Designing a minibinder against a Blattabacterium cuenoti protein

The target is a nucleotide modification associated domain-containing protein from Blattabacterium cuenoti, or possibly one domain of it: MNNISIHVVINNCKKLFKTKLKNYDMSWKYIDNYSIIDLIIAKTIRIINIQKKGFQIVKEETIENTYMDVINYIIIIMIKLNINDNDKISYHDIIYIYTQKLEKICNIIEHKSQFEYVSLNQMLKNLLYLKNNKNKILSHELEEMAFKILYITILLYLIFKSMNINEEKNYYCKLENEL

The starting binder has 76 residues: NKEELKKYIKILFKLIKIIIKTIKKVIKLIKEIKESSGDNEEKIEEIQILIYEIKEDIEQLKLLIKEIRKLIKEMN

The two are predicted to dock like this:
């Protein structure tokens, strides 16, 4: 079950990444990494709000799509830390780096017999630490933290998929019933 | 159709109420920090999270208004 689920997650994220790279090119190259972190925080809170408040009616931004966006944005930060701004880096090179980063996490998860407890609040605290300490965090420390956050995010996404939640229908019904 | 519009308007008002409630909680936490001489690190972190929540709720409000406008146009 876990091996099949993580490969599904990887394939979904990779497909979305390739589609957005094709449609929007490398527009993220010119965006500050901490601006990307702000976006990740906002998306993380969107997932938390769905679980706590039931307030999201956005048909195109399902919980699954939000997890995939977060995973891809974290990897984009890691890519940006490993390339030069002077770059002659190709589409193929970006996909290769992306794939290597994602497969490294996949390999770690596949070889674990037990998983530590992970939560959206834990993920959010790590993201807030990065935001609040940006002047003190070195590039290699940012990459190490990004890798840790990526690991947590993938585990949370796997847990979400294993629960078989229909998030669009649940959103709409939940808002009507609770408010 | 008309029933979907009524549903979205109802949700709109509920979302506005929640935004106001969250803002009031931020104001209350700010007052507690001003009145305390102790360690307020946990309260400051909570304010940060609530501000992100307010921003997200406002974005959802904007999208909902856009959908309401779209439904009104389709009814004409």
């Amino acid at each position: 079950m876990n091996n099949i689920s993580i490969h599904v997650v990887i394939n979904n994220c990779k497909k979305l990444f390739k589609t957005k790279l094709k449609n929007y090119d490398m527009s993220w190259k010119y965006i500050d990494n901490y601006s990307i972190i702000d976006l990740i925080i906002a998306k993380t809170i969107r997932i938390i709000n769905i679980q706590k408040k039931g307030f999201q009616i956005v048909k195109e931004e399902t919980i699954e799509n939000t997890y995939m966006d977060v995973i891809n944005y974290i990897i984009i930060i890691m890519i940006k830390l490993n390339i030069n701004d002077n770059d002659k880096i190709s589409y193929h090179d970006i996909i290769y780096i992306y794939t290597q980063k994602l497969e490294k996490i996949c390999n770690i998860i596949e070889h674990k017999s037990q998983f530590e407890y992970v939560s959206l609040n834990q993920m959010l605290k790590n993201l807030l630490y990065l935001k609040n300490n940006k002047n003190k965090i070195l590039s290699h420390e940012l990459e190490e933290m990004a890798f840790k956050i990526l690991y947590i995010t993938i585990l949370l996404y796997l847990i979400f998929k294993s629960m078989n939640i229909n998030e669009e229908k649940n959103y709409y019904c939940k808002l009507e019933n609770e408010l | 159709n008309k029933e979907e519009l009524k549903k979205y308007i109802k949700i709109l008002f509920k979302l506005i109420k929640i935004i106001i409630k969250t803002i009031k909680k931020v104001i209350k936490l700010i007052k507690e920090i001003k009145e305390s001489s102790g360690d307020n690190e946990e309260k400051i972190e909570e304010i940060q999270i609530l501000i992100y929540e307010i921003k997200e709720d406002i974005e959802q409000l904007k999208l909902l208004i856009k959908e309401i406008r779209k439904l009104i146009k389709e009814m004409n």

The site on the target combines a helical surface (Asp38, Ile41, Ala42, Ile45, Arg46, Asn49, Lys53, Leu124, Lys125, Leu128, Lys131 and Asn132) with a loop (Phe55, Gln56, Ile57, Val58 and Glu61). The binder meets it mainly with its second helix, while its first helix lies by the loop and the target's C-terminal end.

Every structure and outcome here comes from computation, and no affinity has been measured. Each step makes substitutions in the binder and compares the result with the current lead, which at first is the starting design.

Problem 1. Does the Glu53→Tyr variant lose predicted affinity for the target?

Solution. Yes, predicted affinity is lost. Glu53, on the binder's second helix, only grazes target Ile45, Asn49 and Lys53. With tyrosine there, the binder cannot be placed reliably, so its new contacts are unknown. The ring may be too bulky for this spot.

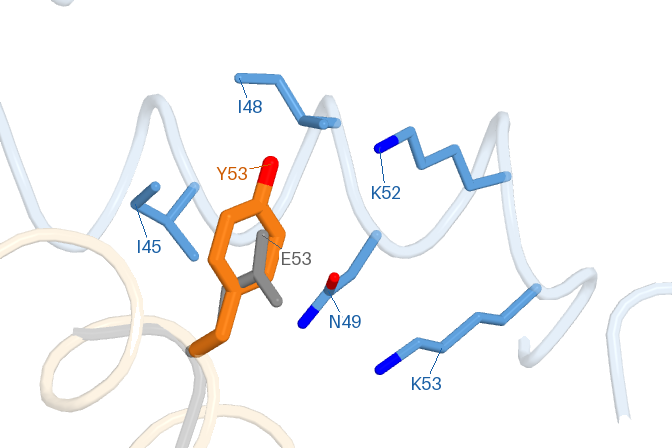
Binder Glu53→Tyr near target Ile45, Asn49 and Lys53, with the old side chain in gray, the new one in orange and target residues in blue. Each close-up shows one of several predicted models, with close polar atoms joined by dashes; the text follows the consensus of the predictions, so the two can differ.

Problem 2. If Lys7→Leu + Ile18→Tyr + Gln60→Glu were the only differences from the current lead, would predicted binding remain the same?

Solution. No, it would decrease. On the binder's first helix, Lys7 rests against target Tyr172 and Ile18 has no consistent partner. On its second, Gln60 brushes target Arg46 and the loop. The variant's placement is uncertain, and no single substitution can be blamed.

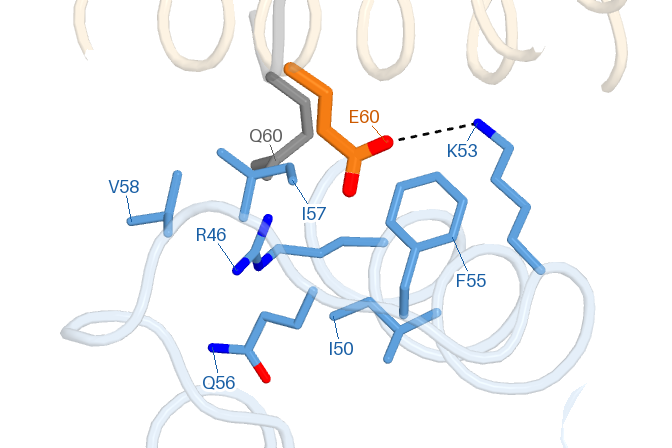
Gln60→Glu beside target Arg46, Lys53, Gln56, Ile57 and Val58.

Problem 3. Is Lys7→Arg + Lys14→Leu predicted to be better, worse or a tie?

Solution. Worse. Besides the Lys7 contact with target Tyr172, the lead has a hydrogen bond from binder Lys14 to the backbone of target Leu179. Arginine keeps the positive charge, but a leucine side chain cannot donate that bond. This is only a possible cause, as the variant has no dependable bound structure.

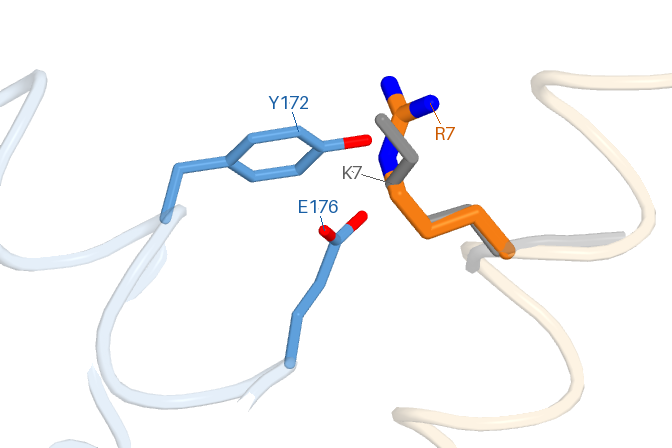
Lys7→Arg near target Tyr172 and Glu176, with the variant overlaid on the earlier design's pose.

Problem 4. Consider Glu45→Lys. Does it raise, lower or preserve predicted binding?

Solution. It lowers it. Binder Glu45, on the second helix, lies against target Leu128, and the variant no longer docks convincingly. Reversing the charge near target Lys125 may introduce repulsion.

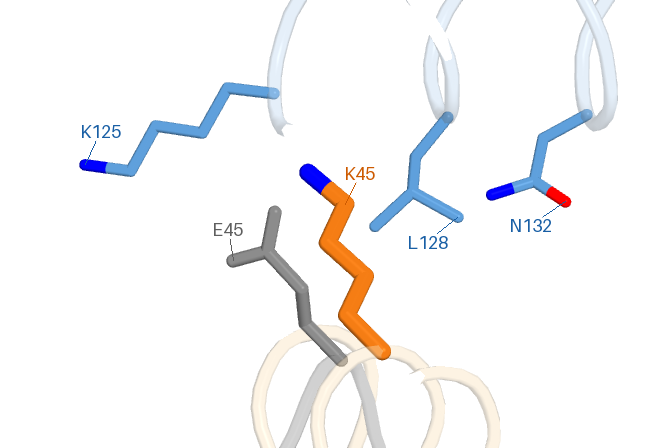
Glu45→Lys with target Lys125, Leu128 and Asn132.

Problem 5. Is the Tyr8→Phe + Thr22→Tyr + Tyr52→Ile variant expected to lose affinity?

Solution. Yes, a loss is expected. Binder Tyr8 and Thr22 make no lasting contact with the target. Binder Tyr52, in the middle of the second helix, hydrogen-bonds to target Asp38 and Lys131 and nestles against target Ile41, Ile45 and Lys131. Isoleucine has neither the hydroxyl nor the reach, making it the likeliest culprit, although it is not tested alone and the variant's position is unresolved.

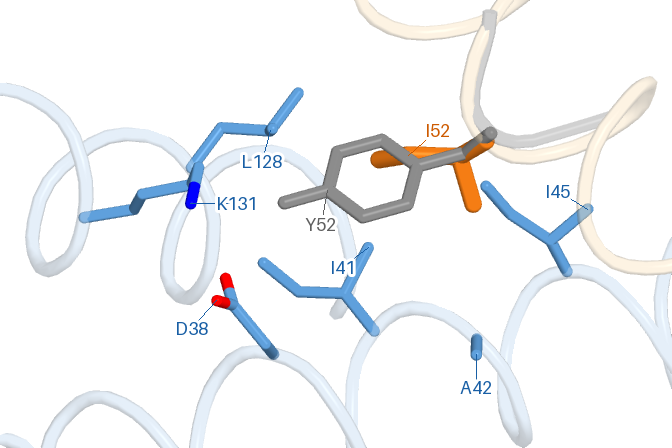
Tyr52→Ile among target Asp38, Ile41, Ile45 and Lys131, with the variant overlaid on the earlier design's pose.

Problem 6. With Glu56→Thr + Asp57→Tyr as the only changes, would modelled binding stay the same?

Solution. No, it would fall. Binder Glu56 forms a salt bridge with target Arg46, while binder Asp57 skims target Asn49 and Lys53. The pair removes two negative charges facing a positive patch, which could explain why no trustworthy complex emerges.

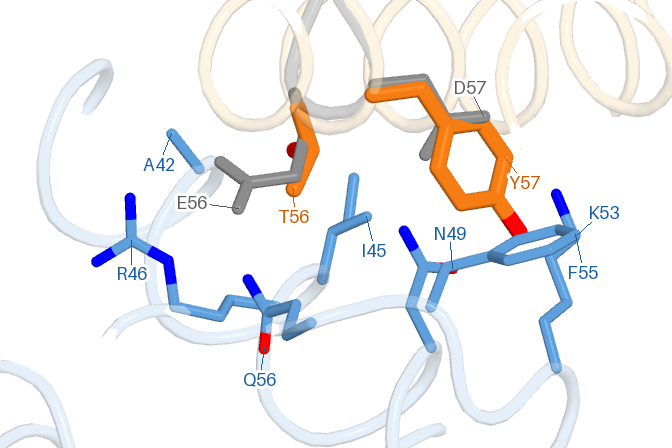
Glu56→Thr + Asp57→Tyr near target Arg46, Asn49 and Lys53, with the variant overlaid on the earlier design's pose.

Problem 7. Which tag fits the prediction for Lys7→Arg + Gln48→Glu + Ile49→Thr: better, worse or tie?

Solution. Worse. In the lead, binder Lys7 touches target Tyr172, binder Gln48 hydrogen-bonds to target Asn132, and binder Ile49 covers target Leu124 and Leu128. Threonine is smaller and more polar, so it probably suits those leucines less well. The variant's placement is doubtful, however, and the three effects cannot be separated.

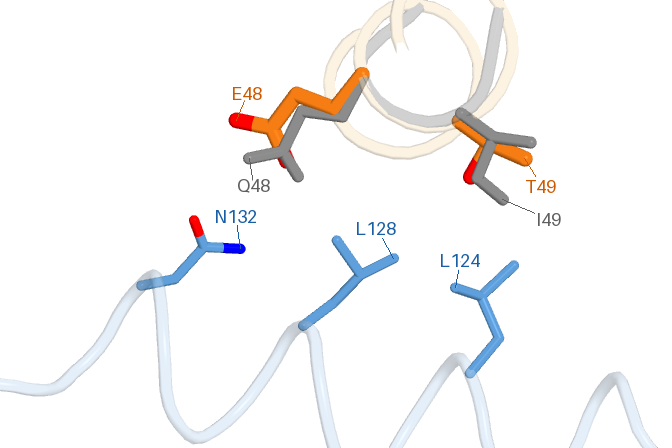
Gln48→Glu + Ile49→Thr near target Leu124, Leu128 and Asn132, with the variant overlaid on the earlier design's pose.

Problem 8. Take Glu56→Asp. Does predicted binding rise, fall or hold?

Solution. It rises greatly. Aspartate keeps the salt bridge and close contact with target Arg46 and adds a hydrogen bond to target Asn49. Binder Gln60 now also lies against that arginine and hydrogen-bonds to it, although binder Tyr52 loses its packing with target Lys131. Being one carbon shorter, aspartate seems to position the same charge where it serves two partners. This variant becomes the current lead.

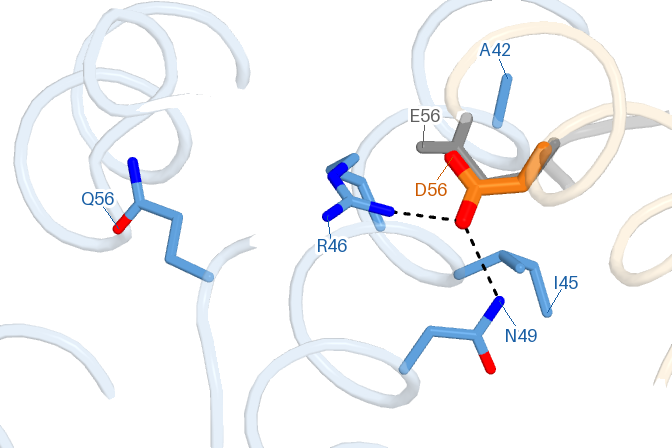
Glu56→Asp with target Ile45, Arg46 and Asn49.

Problem 9. Does Ile49→Val + Tyr52→Asn + Leu63→Met cost the binder predicted affinity?

Solution. Yes, a great deal, and the binding mode becomes uncertain. Valine offers target Leu124 and Leu128 less surface than isoleucine. Asparagine is probably too short to copy tyrosine's bonds to target Asp38 and Lys131 or its cover of target Ile41 and Ile45. Methionine alters the side chain resting on target Val58. Any of these may contribute.

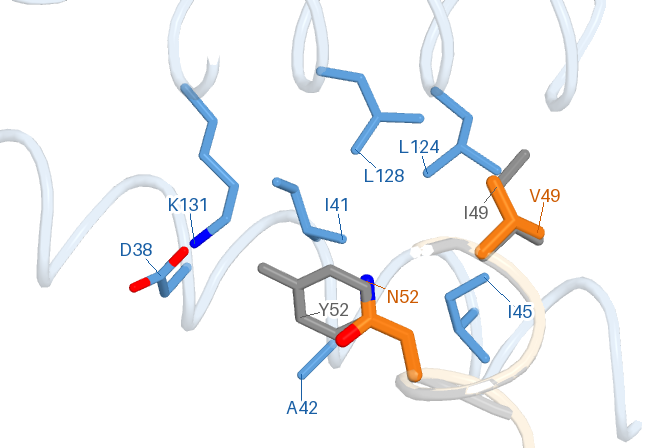
Ile49→Val + Tyr52→Asn near target Asp38, Ile41, Ile45, Leu124 and Leu128, with the variant overlaid on the earlier design's pose.

Problem 10. If only Lys7→Leu + Glu41→Gln distinguished a variant from the current lead, would computed binding remain the same?

Solution. Yes, about the same. In this lead, neither binder position has a persistent contact with the target, and neither gains one, which probably explains the tolerance. The substitutions are not kept.

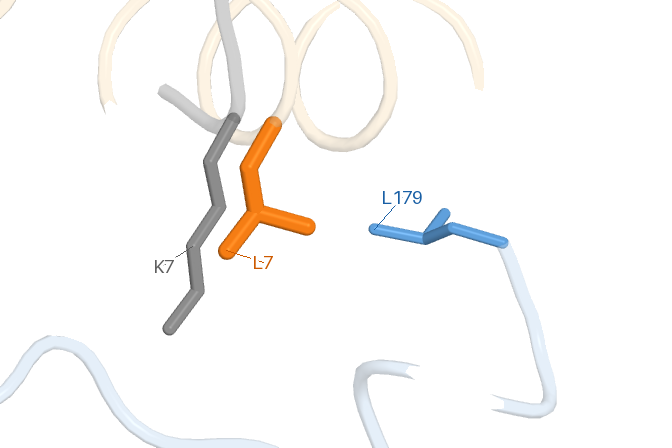
Lys7→Leu with target Leu179.

Problem 11. Tag the prediction for Gln48→Leu + Gln60→Asn as better, worse or tie.

Solution. Worse. Binder Leu48 leans on target Lys131 but gives up the hydrogen bond to target Asn132. The shorter binder Asn60 keeps a hydrogen bond to target Arg46 and contact with target Ile57, but loses the bond to target Glu61 and the packing against the arginine. Binder Tyr52 also loses its bond to target Lys131. New first-helix contacts, including a salt bridge from binder Lys7 to target Glu176, apparently do not compensate.

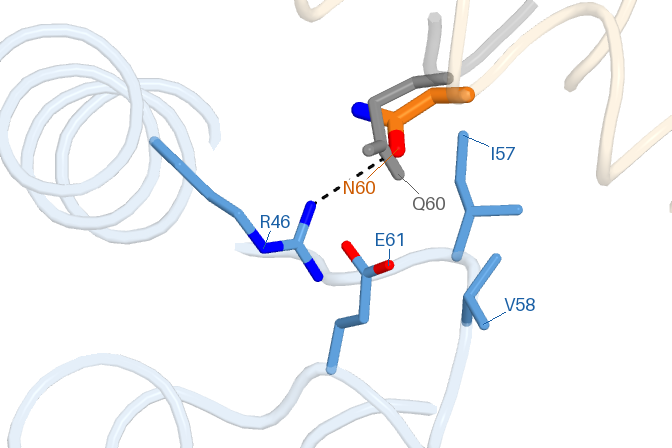
Gln60→Asn with target Arg46, Ile57, Val58 and Glu61.

Problem 12. Consider Asp57→Gln + Leu63→Tyr. Is binding predicted to be raised, lowered or preserved?

Solution. Lowered, by a wide margin. Binder Asp57 has a salt bridge to target Lys53 in the lead, whereas glutamine finds no regular partner. Binder Tyr63 retains contact with target Val58 and reaches target Lys59, but the binder shifts and its Asp56 loses the bond to target Asn49. The weakened polar network is a plausible cause, though either substitution could be responsible.

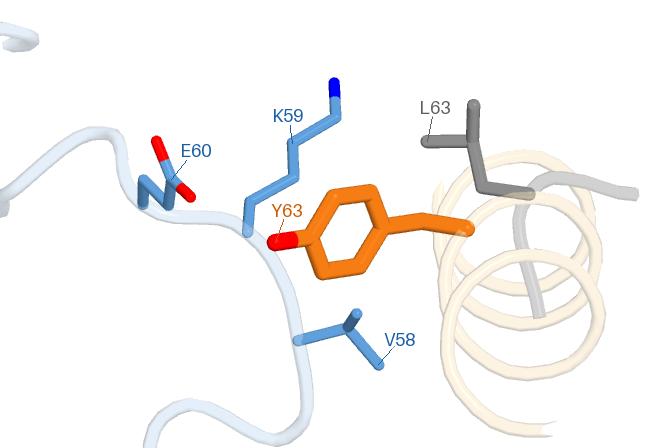
Leu63→Tyr with target Val58, Lys59 and Glu60.

Problem 13. Does the Tyr52→Arg + Glu53→Ser variant lose modelled affinity?

Solution. No, modelled affinity is roughly preserved, but the binder docks differently. The contacts of binder Tyr52 with target Asp38, Ile41, Ile45 and Lys131 are gone, and Arg52 instead meets target Asn65 and forms a salt bridge with target Asp69. Binder position 53 trades target Ile45 for a faint touch on target Lys20. The tie therefore does not show that arginine can replace tyrosine at the original site. The lead is unchanged.

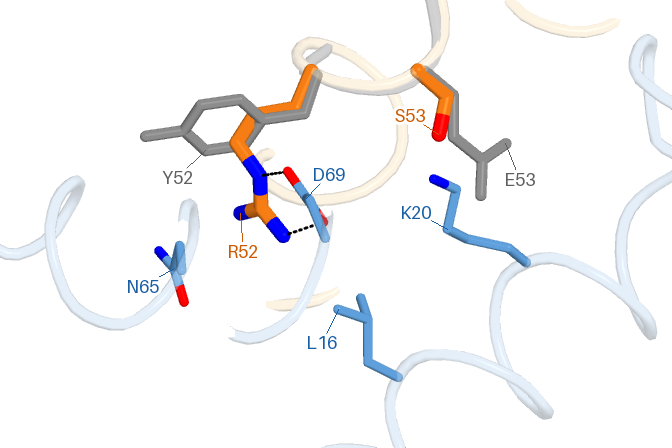
Tyr52→Arg + Glu53→Ser near target Lys20, Asn65 and Asp69, with the old binder overlaid on the new pose.

Problem 14. If Glu53→Ser + Gln60→Glu + Leu63→Glu were the only changes to the current lead, would predicted binding stay level?

Solution. No, it would increase. Binder Ser53 gives up target Ile45 but hydrogen-bonds to target Asn49 through both side chain and backbone. Binder Glu60 replaces glutamine's hydrogen bonds to target Arg46 and Glu61 with salt bridges to target Arg46 and Lys53. It also lies along target Gln56 and Ile57 and bonds to the backbone of target Ile57 and Val58. Binder Glu63 keeps contact with target Val58 and adds target Ile57, while binder Tyr52 gains target Asp38 and Ala42 as packing partners.

A carboxylate suits a pocket of positive charges and backbone amides, but Glu60 cannot take sole credit, and it also appeared in the losing combination of step 2. All three substitutions are carried forward.

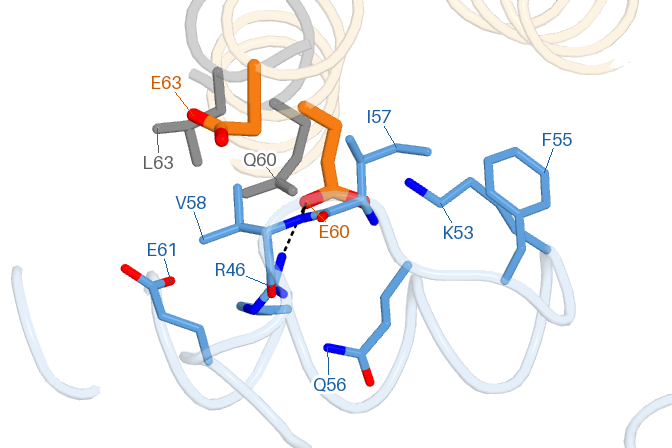
Gln60→Glu + Leu63→Glu with target Arg46, Lys53, Gln56, Ile57 and Val58.

Problem 15. Is Gln48→Arg computed to be better, worse or a tie?

Solution. Worse. Arginine keeps the hydrogen bond to target Asn132, and binder Glu45 and Asp57 gain bonds to target Asn132 and Asn49, respectively. However, binder Tyr52 loses its hold on target Asp38, and binder Ser53 loses its backbone bond to target Asn49. A long, positive side chain near target Lys131 may unsettle the neighboring contacts.

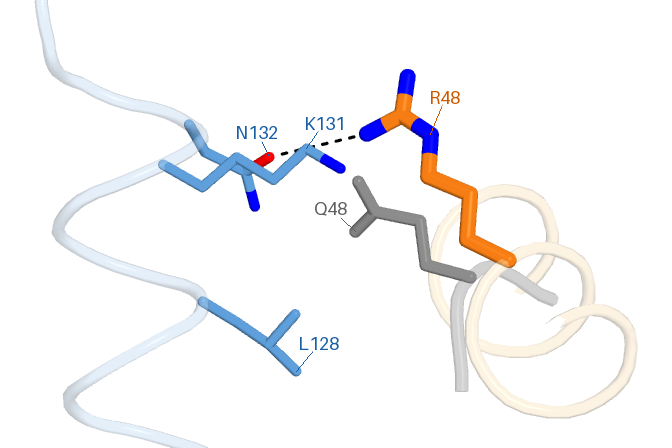
Gln48→Arg with target Leu128, Lys131 and Asn132.

Problem 16. Take Asp57→Asn + Glu59→Tyr. Does the pair raise, lower or preserve expected binding?

Solution. It raises it. Binder Asn57 turns the salt bridge with target Lys53 into a hydrogen bond. Binder Glu59 hardly reaches target Val58, whereas tyrosine lies against target Val58 and Glu61 and hydrogen-bonds to the latter. Binder Glu63 lets go of target Ile57. Covering more of the loop and removing a negative charge near target Glu61 may both help, but neither substitution is tested alone. Both join the lead.

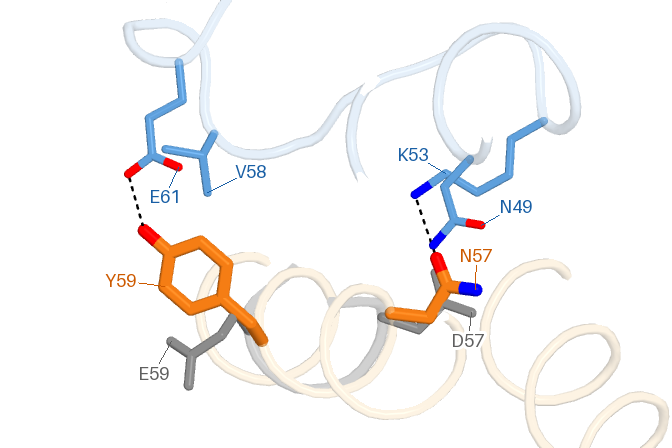
Asp57→Asn + Glu59→Tyr with target Asn49, Lys53, Val58 and Glu61.

Problem 17. Is the Ile11→Gln variant predicted to lose affinity?

Solution. No, predicted affinity is about the same. Ile11, on the binder's first helix, touches target Phe55. Glutamine keeps that contact and adds target Ile57, and binder Lys14 gains a hydrogen bond to the backbone of target Lys53. These additions bring no clear benefit, and the substitution is not kept.

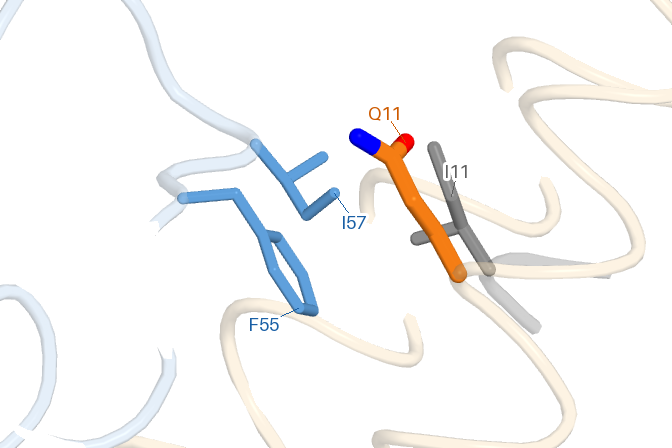
Ile11→Gln with target Phe55 and Ile57.

The best design overall comes from step 16. It carries Glu53→Ser + Glu56→Asp + Asp57→Asn + Glu59→Tyr + Gln60→Glu + Leu63→Glu, has a confidently modelled interface, and is predicted to bind far better than the start.

Its sequence is: NKEELKKYIKILFKLIKIIIKTIKKVIKLIKEIKESSGDNEEKIEEIQILIYSIKDNIYELKELIKEIRKLIKEMN

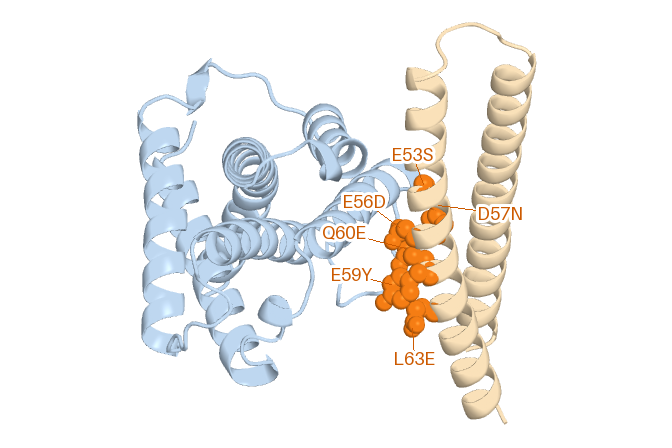
The whole final complex, with the target in pale blue, the binder in pale orange and the side chains that differ from the start as orange spheres.

The predictions favor a binder whose second helix carries the interface. At its center they favor a short acid, Asp56, engaging target Arg46 and Asn49, which is the only gain traced to a single substitution. With support only from combinations, they also favor Glu60 between target Arg46, Lys53 and the loop backbone, small polar Ser53 and Asn57 facing target Asn49 and Lys53, and Tyr59 and Glu63 along the target loop. Toward the other end of the helix, they favor keeping aromatic Tyr52 across target Asp38, Ile41, Ile45 and Lys131, hydrophobic Ile49 on target Leu124 and Leu128, neutral Gln48 at target Asn132, and acidic Glu45. Binder positions 7, 11 and 41 appear more forgiving in the later leads.

The predictions argue against lysine at binder position 45, arginine at 48 and tyrosine at 53. Less directly, they caution against shrinking binder positions 49, 52 or 60, removing the acid at 56, or placing longer side chains at 57 and tyrosine at 63.